Fitting an antibody Fv to a DUF1292 domain-containing protein

How does an antibody hold a surface where acidic side chains lie among hydrophobic patches and exposed backbone? It has to cover the greasy parts while leaving the polar groups with either a partner or water. That is the problem posed by our target, a DUF1292 domain-containing protein from Tissierellia. Every structure and outcome here is computed, and none has been confirmed by experiment.

Here is the target: MQRHLFYDELGNGIEFLIKAKFTLDDIDYVAMLPADDIESDTYILRIDFDENGDEILVGIDDEELKEAEEVYEELLKENLQ

And here is the starting Fv: VH: QVQLQESGPGLVKPSETLSLTCTVSGFDVSGYDSHWVRQAPGKGLEWLGVIFLKVLTDYNTPFTSRLTISVDTSKNQFSLKLSSVTAADTAVYYCARTRSWYFDHWGQGTLVTVSS VL: EIVLTQSPDFQSVTPKEKVTITCRASQSILNTLHWYQQKPDQSPKLLIKHASTLLSGIPSRFSGSGSGTDFTLTINSLEAEDAATYYCQQDTFSPSTFGQGTKLEIK

In silico complex, binder last:
Amino acid sequence: MQRHLFYDELGNGIEFLIKAKFTLDDIDYVAMLPADDIESDTYILRIDFDENGDEILVGIDDEELKEAEEVYEELLKENLQ
Amino acid sequence: QVQLQESGPGLVKPSETLSLTCTVSGFDVSGYDSHWVRQAPGKGLEWLGVIFLKVLTDYNTPFTSRLTISVDTSKNQFSLKLSSVTAADTAVYYCARTRSWYFDHWGQGTLVTVSS
Amino acid sequence: EIVLTQSPDFQSVTPKEKVTITCRASQSILNTLHWYQQKPDQSPKLLIKHASTLLSGIPSRFSGSGSGTDFTLTINSLEAEDAATYYCQQDTFSPSTFGQGTKLEIK
Repeated sequence: MQRHLFYDELGNGIEFLIKAKFTLDDIDYVAMLPADDIESDTYILRIDFDENGDEILVGIDDEELKEAEEVYEELLKENLQ
Repeated sequence: QVQLQESGPGLVKPSETLSLTCTVSGFDVSGYDSHWVRQAPGKGLEWLGVIFLKVLTDYNTPFTSRLTISVDTSKNQFSLKLSSVTAADTAVYYCARTRSWYFDHWGQGTLVTVSS
Repeated sequence: EIVLTQSPDFQSVTPKEKVTITCRASQSILNTLHWYQQKPDQSPKLLIKHASTLLSGIPSRFSGSGSGTDFTLTINSLEAEDAATYYCQQDTFSPSTFGQGTKLEIK
């Protein structure tokens, strides 16, 4: 599994693991979790674009999250070990 | 018009670092995922890694200790460094982009030969 | 790691015949399987995204189908320009992987 480094407000590095990448209705999502707590809940975030066209990660509301979670859970059920 | 072009030395000595740059035009690297893929002579395609969201990297397992992918948004370029190369690293190297997890545009490829 | 296994590895084909290439994933990837064409000494070219969506500018003789683990690329009336190597690809699970390729030649 690949690790990805983010920084919190204090400058501490926080690593995340990308669990899956998928598209629903032409919207791209990433499922990820903190690398130091692989038993934690998985975060599903949307890839979006800022006013300059740069990729950013954004949080999603409960209705969008429910739909994205259904896709992610389908992937998990078929690929659980 | 969307274009990607690889550049760098075509010959690298064993144990040294292979270094390539992809220069893009017609789009901003910061809006897409930037990948490196290689193809050994007569062989299939091998994904090396990606950088996206400007800073997030994901590397294929055999390369995690040797590979660095980076982006320079001011130059609209992204780069590959592969350390400690051997003859097994001889290949055509492609840069390519994705936005929705498929490669919609590729560079022309550049052959890198690892030889004494 | 998702292994994509293509069949056949190689096929010699007469023009105007129907060609079917399969790709089998070692685990389900739903419909996130993409097809590329690579002609000799050229970079790959995207033909089909998401199993069945044909890219603009690609001839309608190309089609794709499948979901889960079993996927098919079909060329309904082969033309000489279709001589190439074809690859399937997924990027749902890291690492991104390609099938080993299917080389088509014209008889």

Numbering is sequential along each chain. Binder residues always carry VH or VL, and residues without a prefix belong to the target.

In the starting model, VH L53 lies along target E55, I56 and L57, VH K54 pairs with D54, and VH W101 nestles among K21, F22, D28, V30 and I47. VL D91 forms a salt bridge with K21, while VL L30 rests on a helix at E74 and L75. We build each variant from the best design so far, the template, and compare the two.

Variant 1. VH S30->N + VH G31->R + VH W101->Q + VL S28->R is computed to be unfavorable. No reliable pose emerges, so we can only ask what is at stake. Glutamine removes the broad ring of VH W101, and the two serines had hydrogen-bonded to D54 and E78. Losing the ring plausibly matters, but the changes cannot be separated.

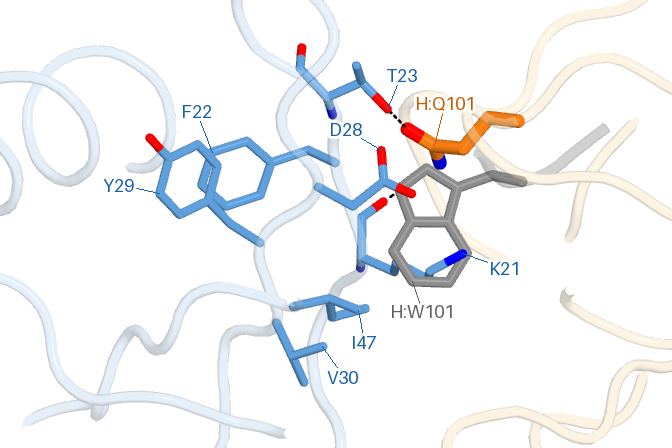
VH W101->Q is shown near target K21, F22, D28 and I47, with the old side chain gray, the new one orange and target residues blue. The close-ups each come from a single predicted structure, whose polar contacts are dashed; the description keeps to bonds found in a majority of the models.

Variant 2. VH W101->F + VL T92->V is computed to be favorable, and both changes enter the template. Phenylalanine still fits against K21, F22, D28 and I47, though it gives up V30 and the hydrogen bonds to T23 and the F22 backbone. Valine keeps threonine's backbone bond to K21 and its contact with L75. Perhaps a wholly nonpolar side chain suits that leucine better, but either change could be responsible.

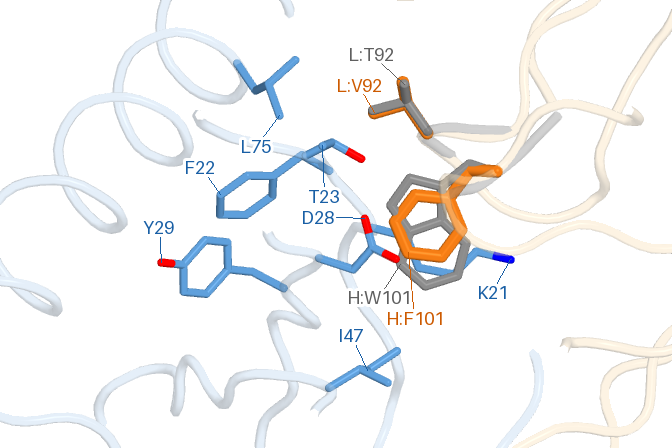
VH W101->F + VL T92->V appears with target K21, F22, I47 and L75.

Variant 3. VH L56->Y is computed to be neutral, so the template stands. Leucine touches F6, while tyrosine also reaches H4 and L5, and VH D58 meets Q2. Notice that touching more of the target need not improve a design.

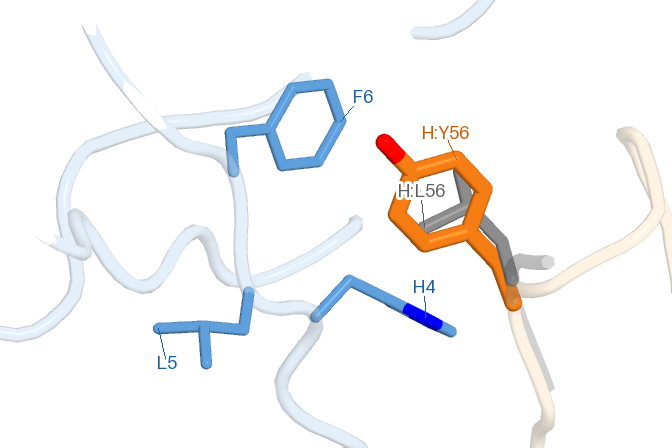
VH L56->Y is drawn beside target H4, L5 and F6.

Variant 4. For VH L56->D + VH Y59->F, the result is computed to be unfavorable. Aspartate leaves F6 and only grazes R3, and phenylalanine loses tyrosine's contact with Q2. The binder shifts, and VH S30 lets go of D54 and E55. A carboxylate is probably a poor substitute for leucine beside an aromatic ring, though the second change may contribute.

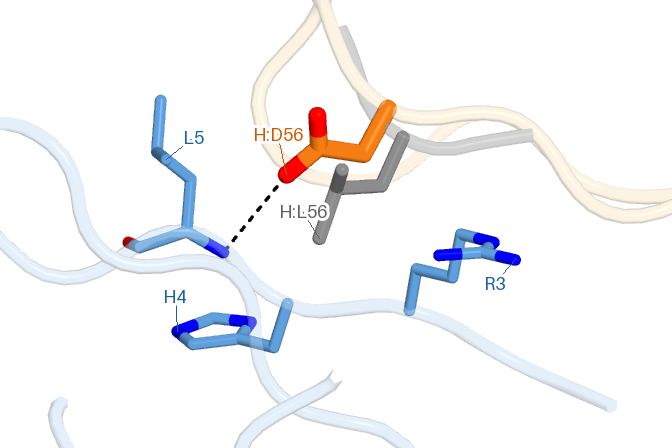
VH L56->D is shown near target R3, H4 and L5, with the old binder laid onto the new pose.

Variant 5. VL T32->E is computed to be favorable and is carried forward. Threonine has no lasting contact with the target, whereas glutamate lies against F22 and hydrogen-bonds to the T23 backbone. Elsewhere, VH F52 picks up H4. This single change earns the credit, and the likely reason is reach: even on an acidic target, a carboxylate can help if it finds a backbone amide.

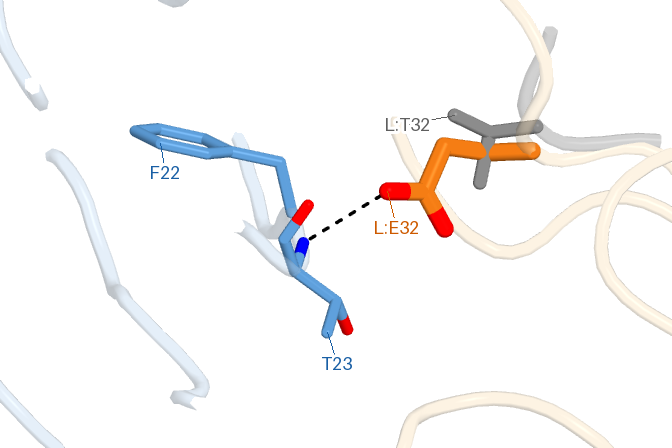
VL T32->E appears beside target F22 and T23.

Variant 6. Together, VH S30->H + VH D33->E + VH D58->N + VL I29->Y is computed to be strongly unfavorable. In the template, VH S30 bonds to D54, VH D33 sits near the like charge of E55, VH D58 bonds to Q2, and VL I29 brushes L75. The variant cannot be placed with confidence, so crowding by the rings or repulsion from the longer acid remains a guess.

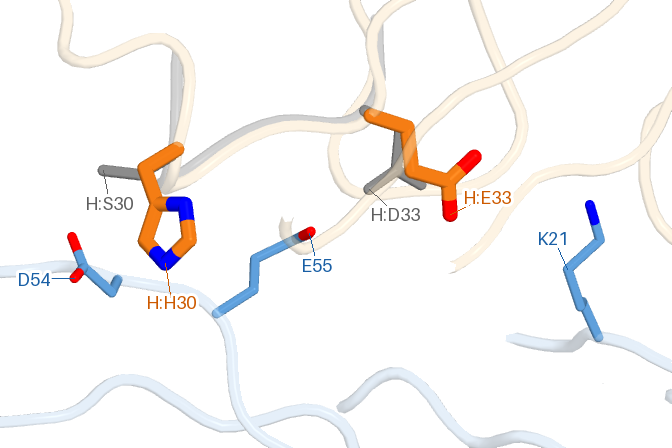
VH S30->H + VH D33->E is shown with target K21, D54 and E55, the variant laid onto the template's pose.

Variant 7. VH L56->Y + VH T57->I is computed to make little difference, and we keep the template. Tyrosine trades leucine's contact with F6 for one with H4, which VH F52 now releases. Isoleucine loses threonine's faint touch on H4. The contacts seem to be redistributed without net benefit.

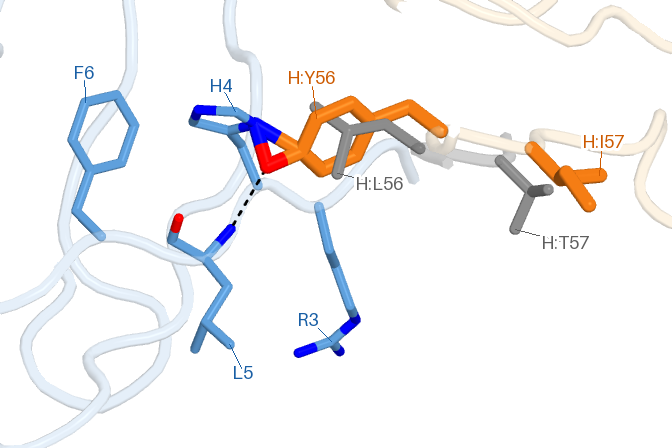
VH L56->Y + VH T57->I is drawn with target R3 through F6.

Variant 8. With VH L56->Y + VL S96->L, the effect is computed to be neutral. Tyrosine leaves F6 for H4 and L5 and bonds to the L5 backbone, yet that bond brings no evident advantage. Neither residue at VL position 96 holds the target steadily. Neither change is kept.

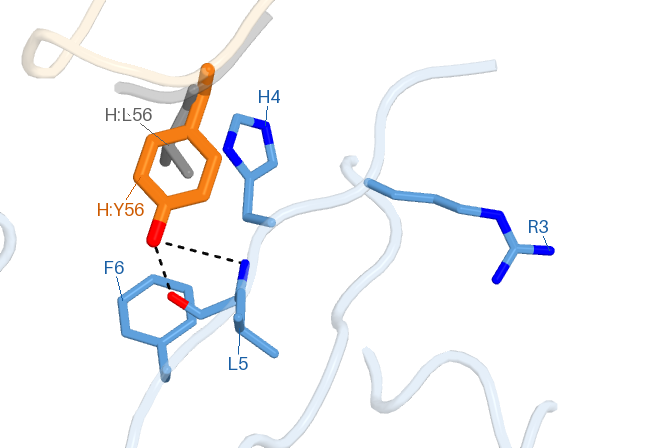
VH L56->Y appears alongside target R3, H4, L5 and F6.

Variant 9. VH S30->G + VH D33->S + VH L56->Y + VH T57->I is computed to be favorable, and all four join the template. Glycine gives up D54 but keeps the backbone bond to E55, and VH S33 removes a negative charge from beside that same glutamate. Tyrosine moves from F6 to R3, H4 and I18, while isoleucine skims Q2. Those last two changes are neutral together in variant 7, which points toward the first two. Relief of repulsion is an attractive explanation, although no variant isolates it.

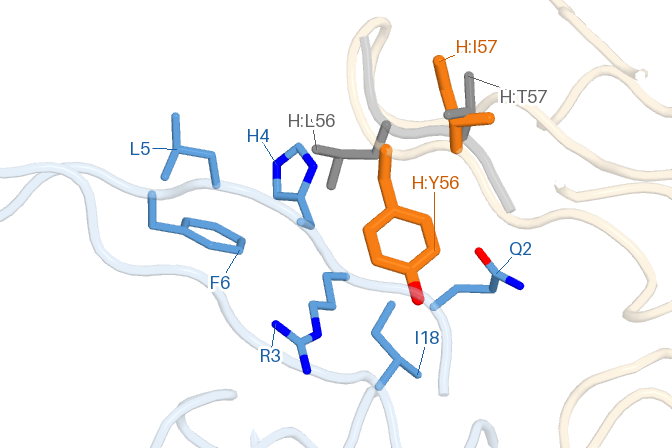
VH L56->Y + VH T57->I is shown with target Q2 through F6 and I18.

Variant 10. VH G30->N + VH Y32->N + VH V55->D + VL N31->K is computed to be about level with the template, which stays. VH N30 restores contact with D54, and VH D55 hydrogen-bonds to H4, where valine simply rested. VH position 32 remains marginal, and VL position 31 finds no regular partner. Meanwhile, VH D28 approaches target D54, a repulsion that may offset any gains.

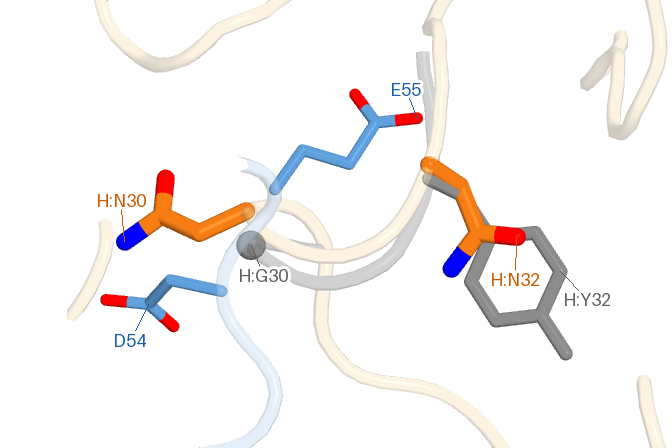
VH G30->N + VH Y32->N is drawn near target D54 and E55.

Variant 11. The pair VH Y56->T + VH Y59->A is computed to be favorable and gives us a new template. Threonine exchanges R3, H4 and I18 for contact with F6 and a bond to the L5 backbone. Alanine's backbone bonds to Q2, which tyrosine had hardly reached. VH F52 and VH L53 also close onto F6, and VH S33 bonds to E55. Smaller side chains may let the whole loop settle, though we cannot divide the credit.

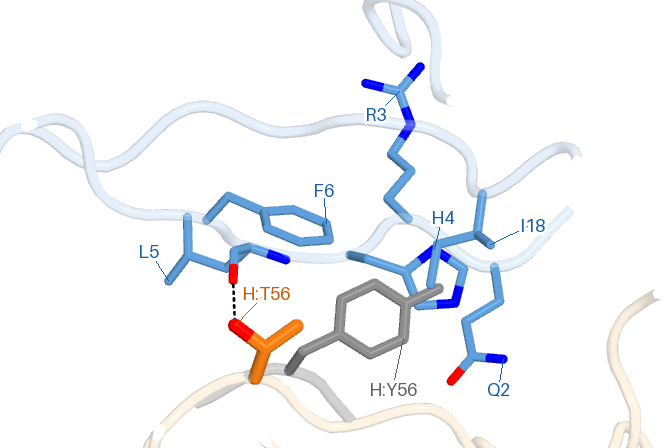
VH Y56->T appears with target Q2 through F6 and I18.

Variant 12. VH D58->E + VH F101->R is computed to be highly unfavorable. Glutamate loses aspartate's hydrogen bonds to Q2 and H4. Arginine bonds to the K21 backbone, but abandons D28 and I47 and brings its positive charge close to that lysine. Either an overlong acid or a charge in place of the ring could account for the loss.

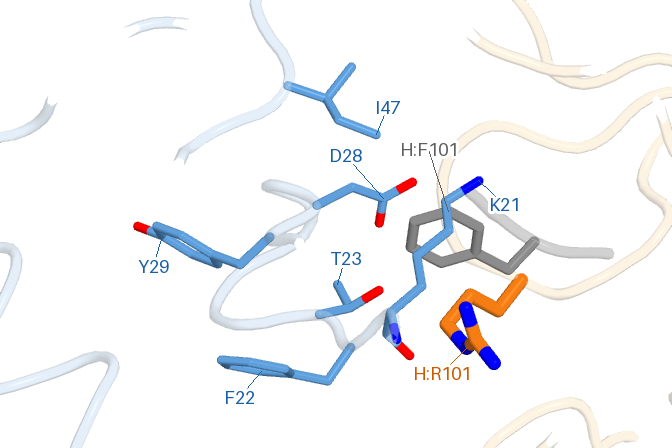
VH F101->R is shown among target K21, F22, D28 and I47.

Variant 13. VL L30->K + VL D91->Y is computed to be unfavorable by a wide margin. Lysine touches V71 and E74 but loses leucine's hold on L75. Tyrosine lies against K21 with no charge to sustain the salt bridge. Farther off, VH L53 loses its backbone bond to E55. Both changes remove a well-matched pairing, so both may contribute.

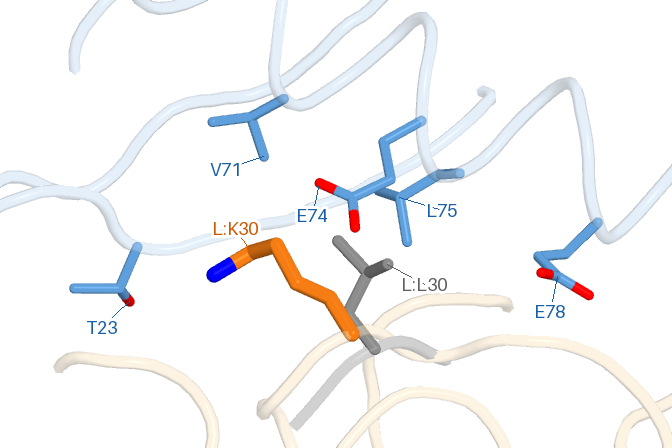
VL L30->K is drawn with target V71, E74, L75 and E78.

Variant 14. On its own, VL L30->F is computed to be strongly unfavorable. Leucine fits against E74 and L75, while phenylalanine scarcely meets L75. Hydrogen bonds from VH L53, VH T56 and VH D58 to E55, L5 and Q2 also disappear. Since both side chains are hydrophobic, we infer that shape matters here, and that a poor fit on VL can disturb VH.

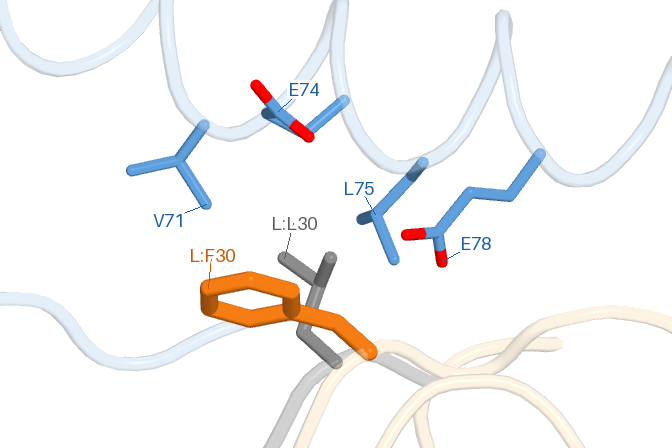
VL L30->F appears beside target V71, E74, L75 and E78.

Variant 15. The set VH G30->T + VH Y32->K + VH D58->I + VH S100->K is computed to be very unfavorable. VH K100 replaces serine's hydrogen bond to target D28 with salt bridges to D26 and D28, and VH K32 reaches G53 and E55. However, isoleucine cannot keep aspartate's bonds to Q2 and H4, the backbone bond to E55 slips from VH position 30 to VH G31, and VH F52 and VH L53 leave F6. The new salt bridges apparently fail to repay these losses.

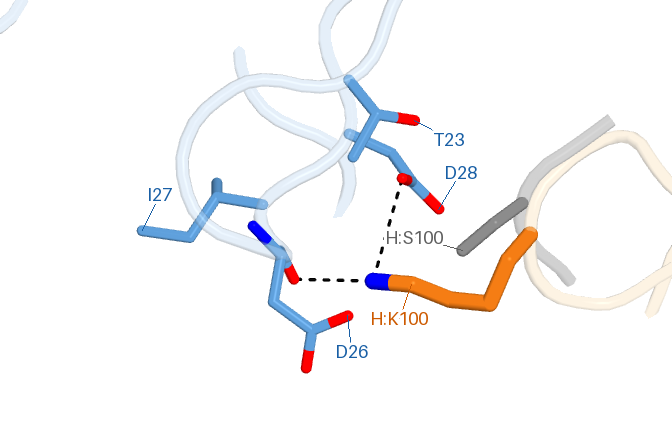
VH S100->K is shown near target T23, D26, I27 and D28.

The best design overall is variant 11, which also carries the changes retained from variants 2, 5 and 9. It is computed to be far more favorable than the start, with a confidently predicted interface.

Its sequence is: VH: QVQLQESGPGLVKPSETLSLTCTVSGFDVGGYSSHWVRQAPGKGLEWLGVIFLKVTIDANTPFTSRLTISVDTSKNQFSLKLSSVTAADTAVYYCARTRSFYFDHWGQGTLVTVSS VL: EIVLTQSPDFQSVTPKEKVTITCRASQSILNELHWYQQKPDQSPKLLIKHASTLLSGIPSRFSGSGSGTDFTLTINSLEAEDAATYYCQQDVFSPSTFGQGTKLEIK

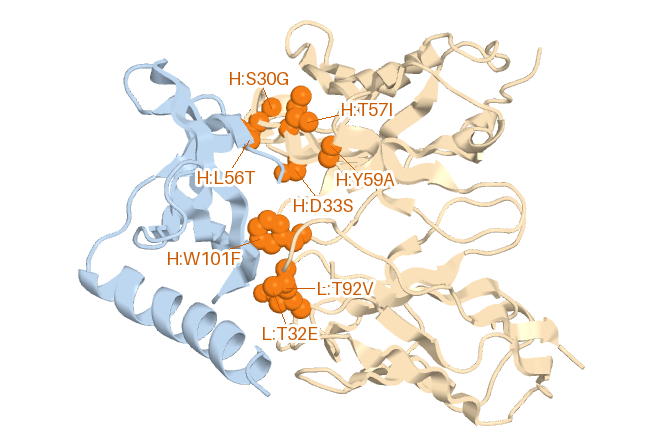
The whole final complex is shown with the target pale blue, the binder pale orange and side chains that differ from the start as orange spheres.

So what does this target want? The predictions favor an aromatic ring at VH 101 against F22 and I47, leucine at VL 30 on the helix, and nonpolar VL V92 and VL F93 beside L75. Around F6, they favor hydrophobic VH F52 and VH L53, with compact residues at VH 56 and VH 59. Backbone bonds from VH G30 and VH L53 to E55, and from VL V92 to K21, tie these patches together.

The favored charges have specific partners: VH K54 with D54, VL D91 with K21, VL E32 with the T23 backbone, and VH D58 with Q2 and H4. Beside E55, the preferred design has a small, uncharged residue at VH 33.

The clearest predicted liability is phenylalanine at VL 30. With less certainty, because the changes come in groups, the predictions also discourage glutamine or arginine at VH 101, aspartate at VH 56, lysine at VL 30, and replacing VH D58 or VL D91.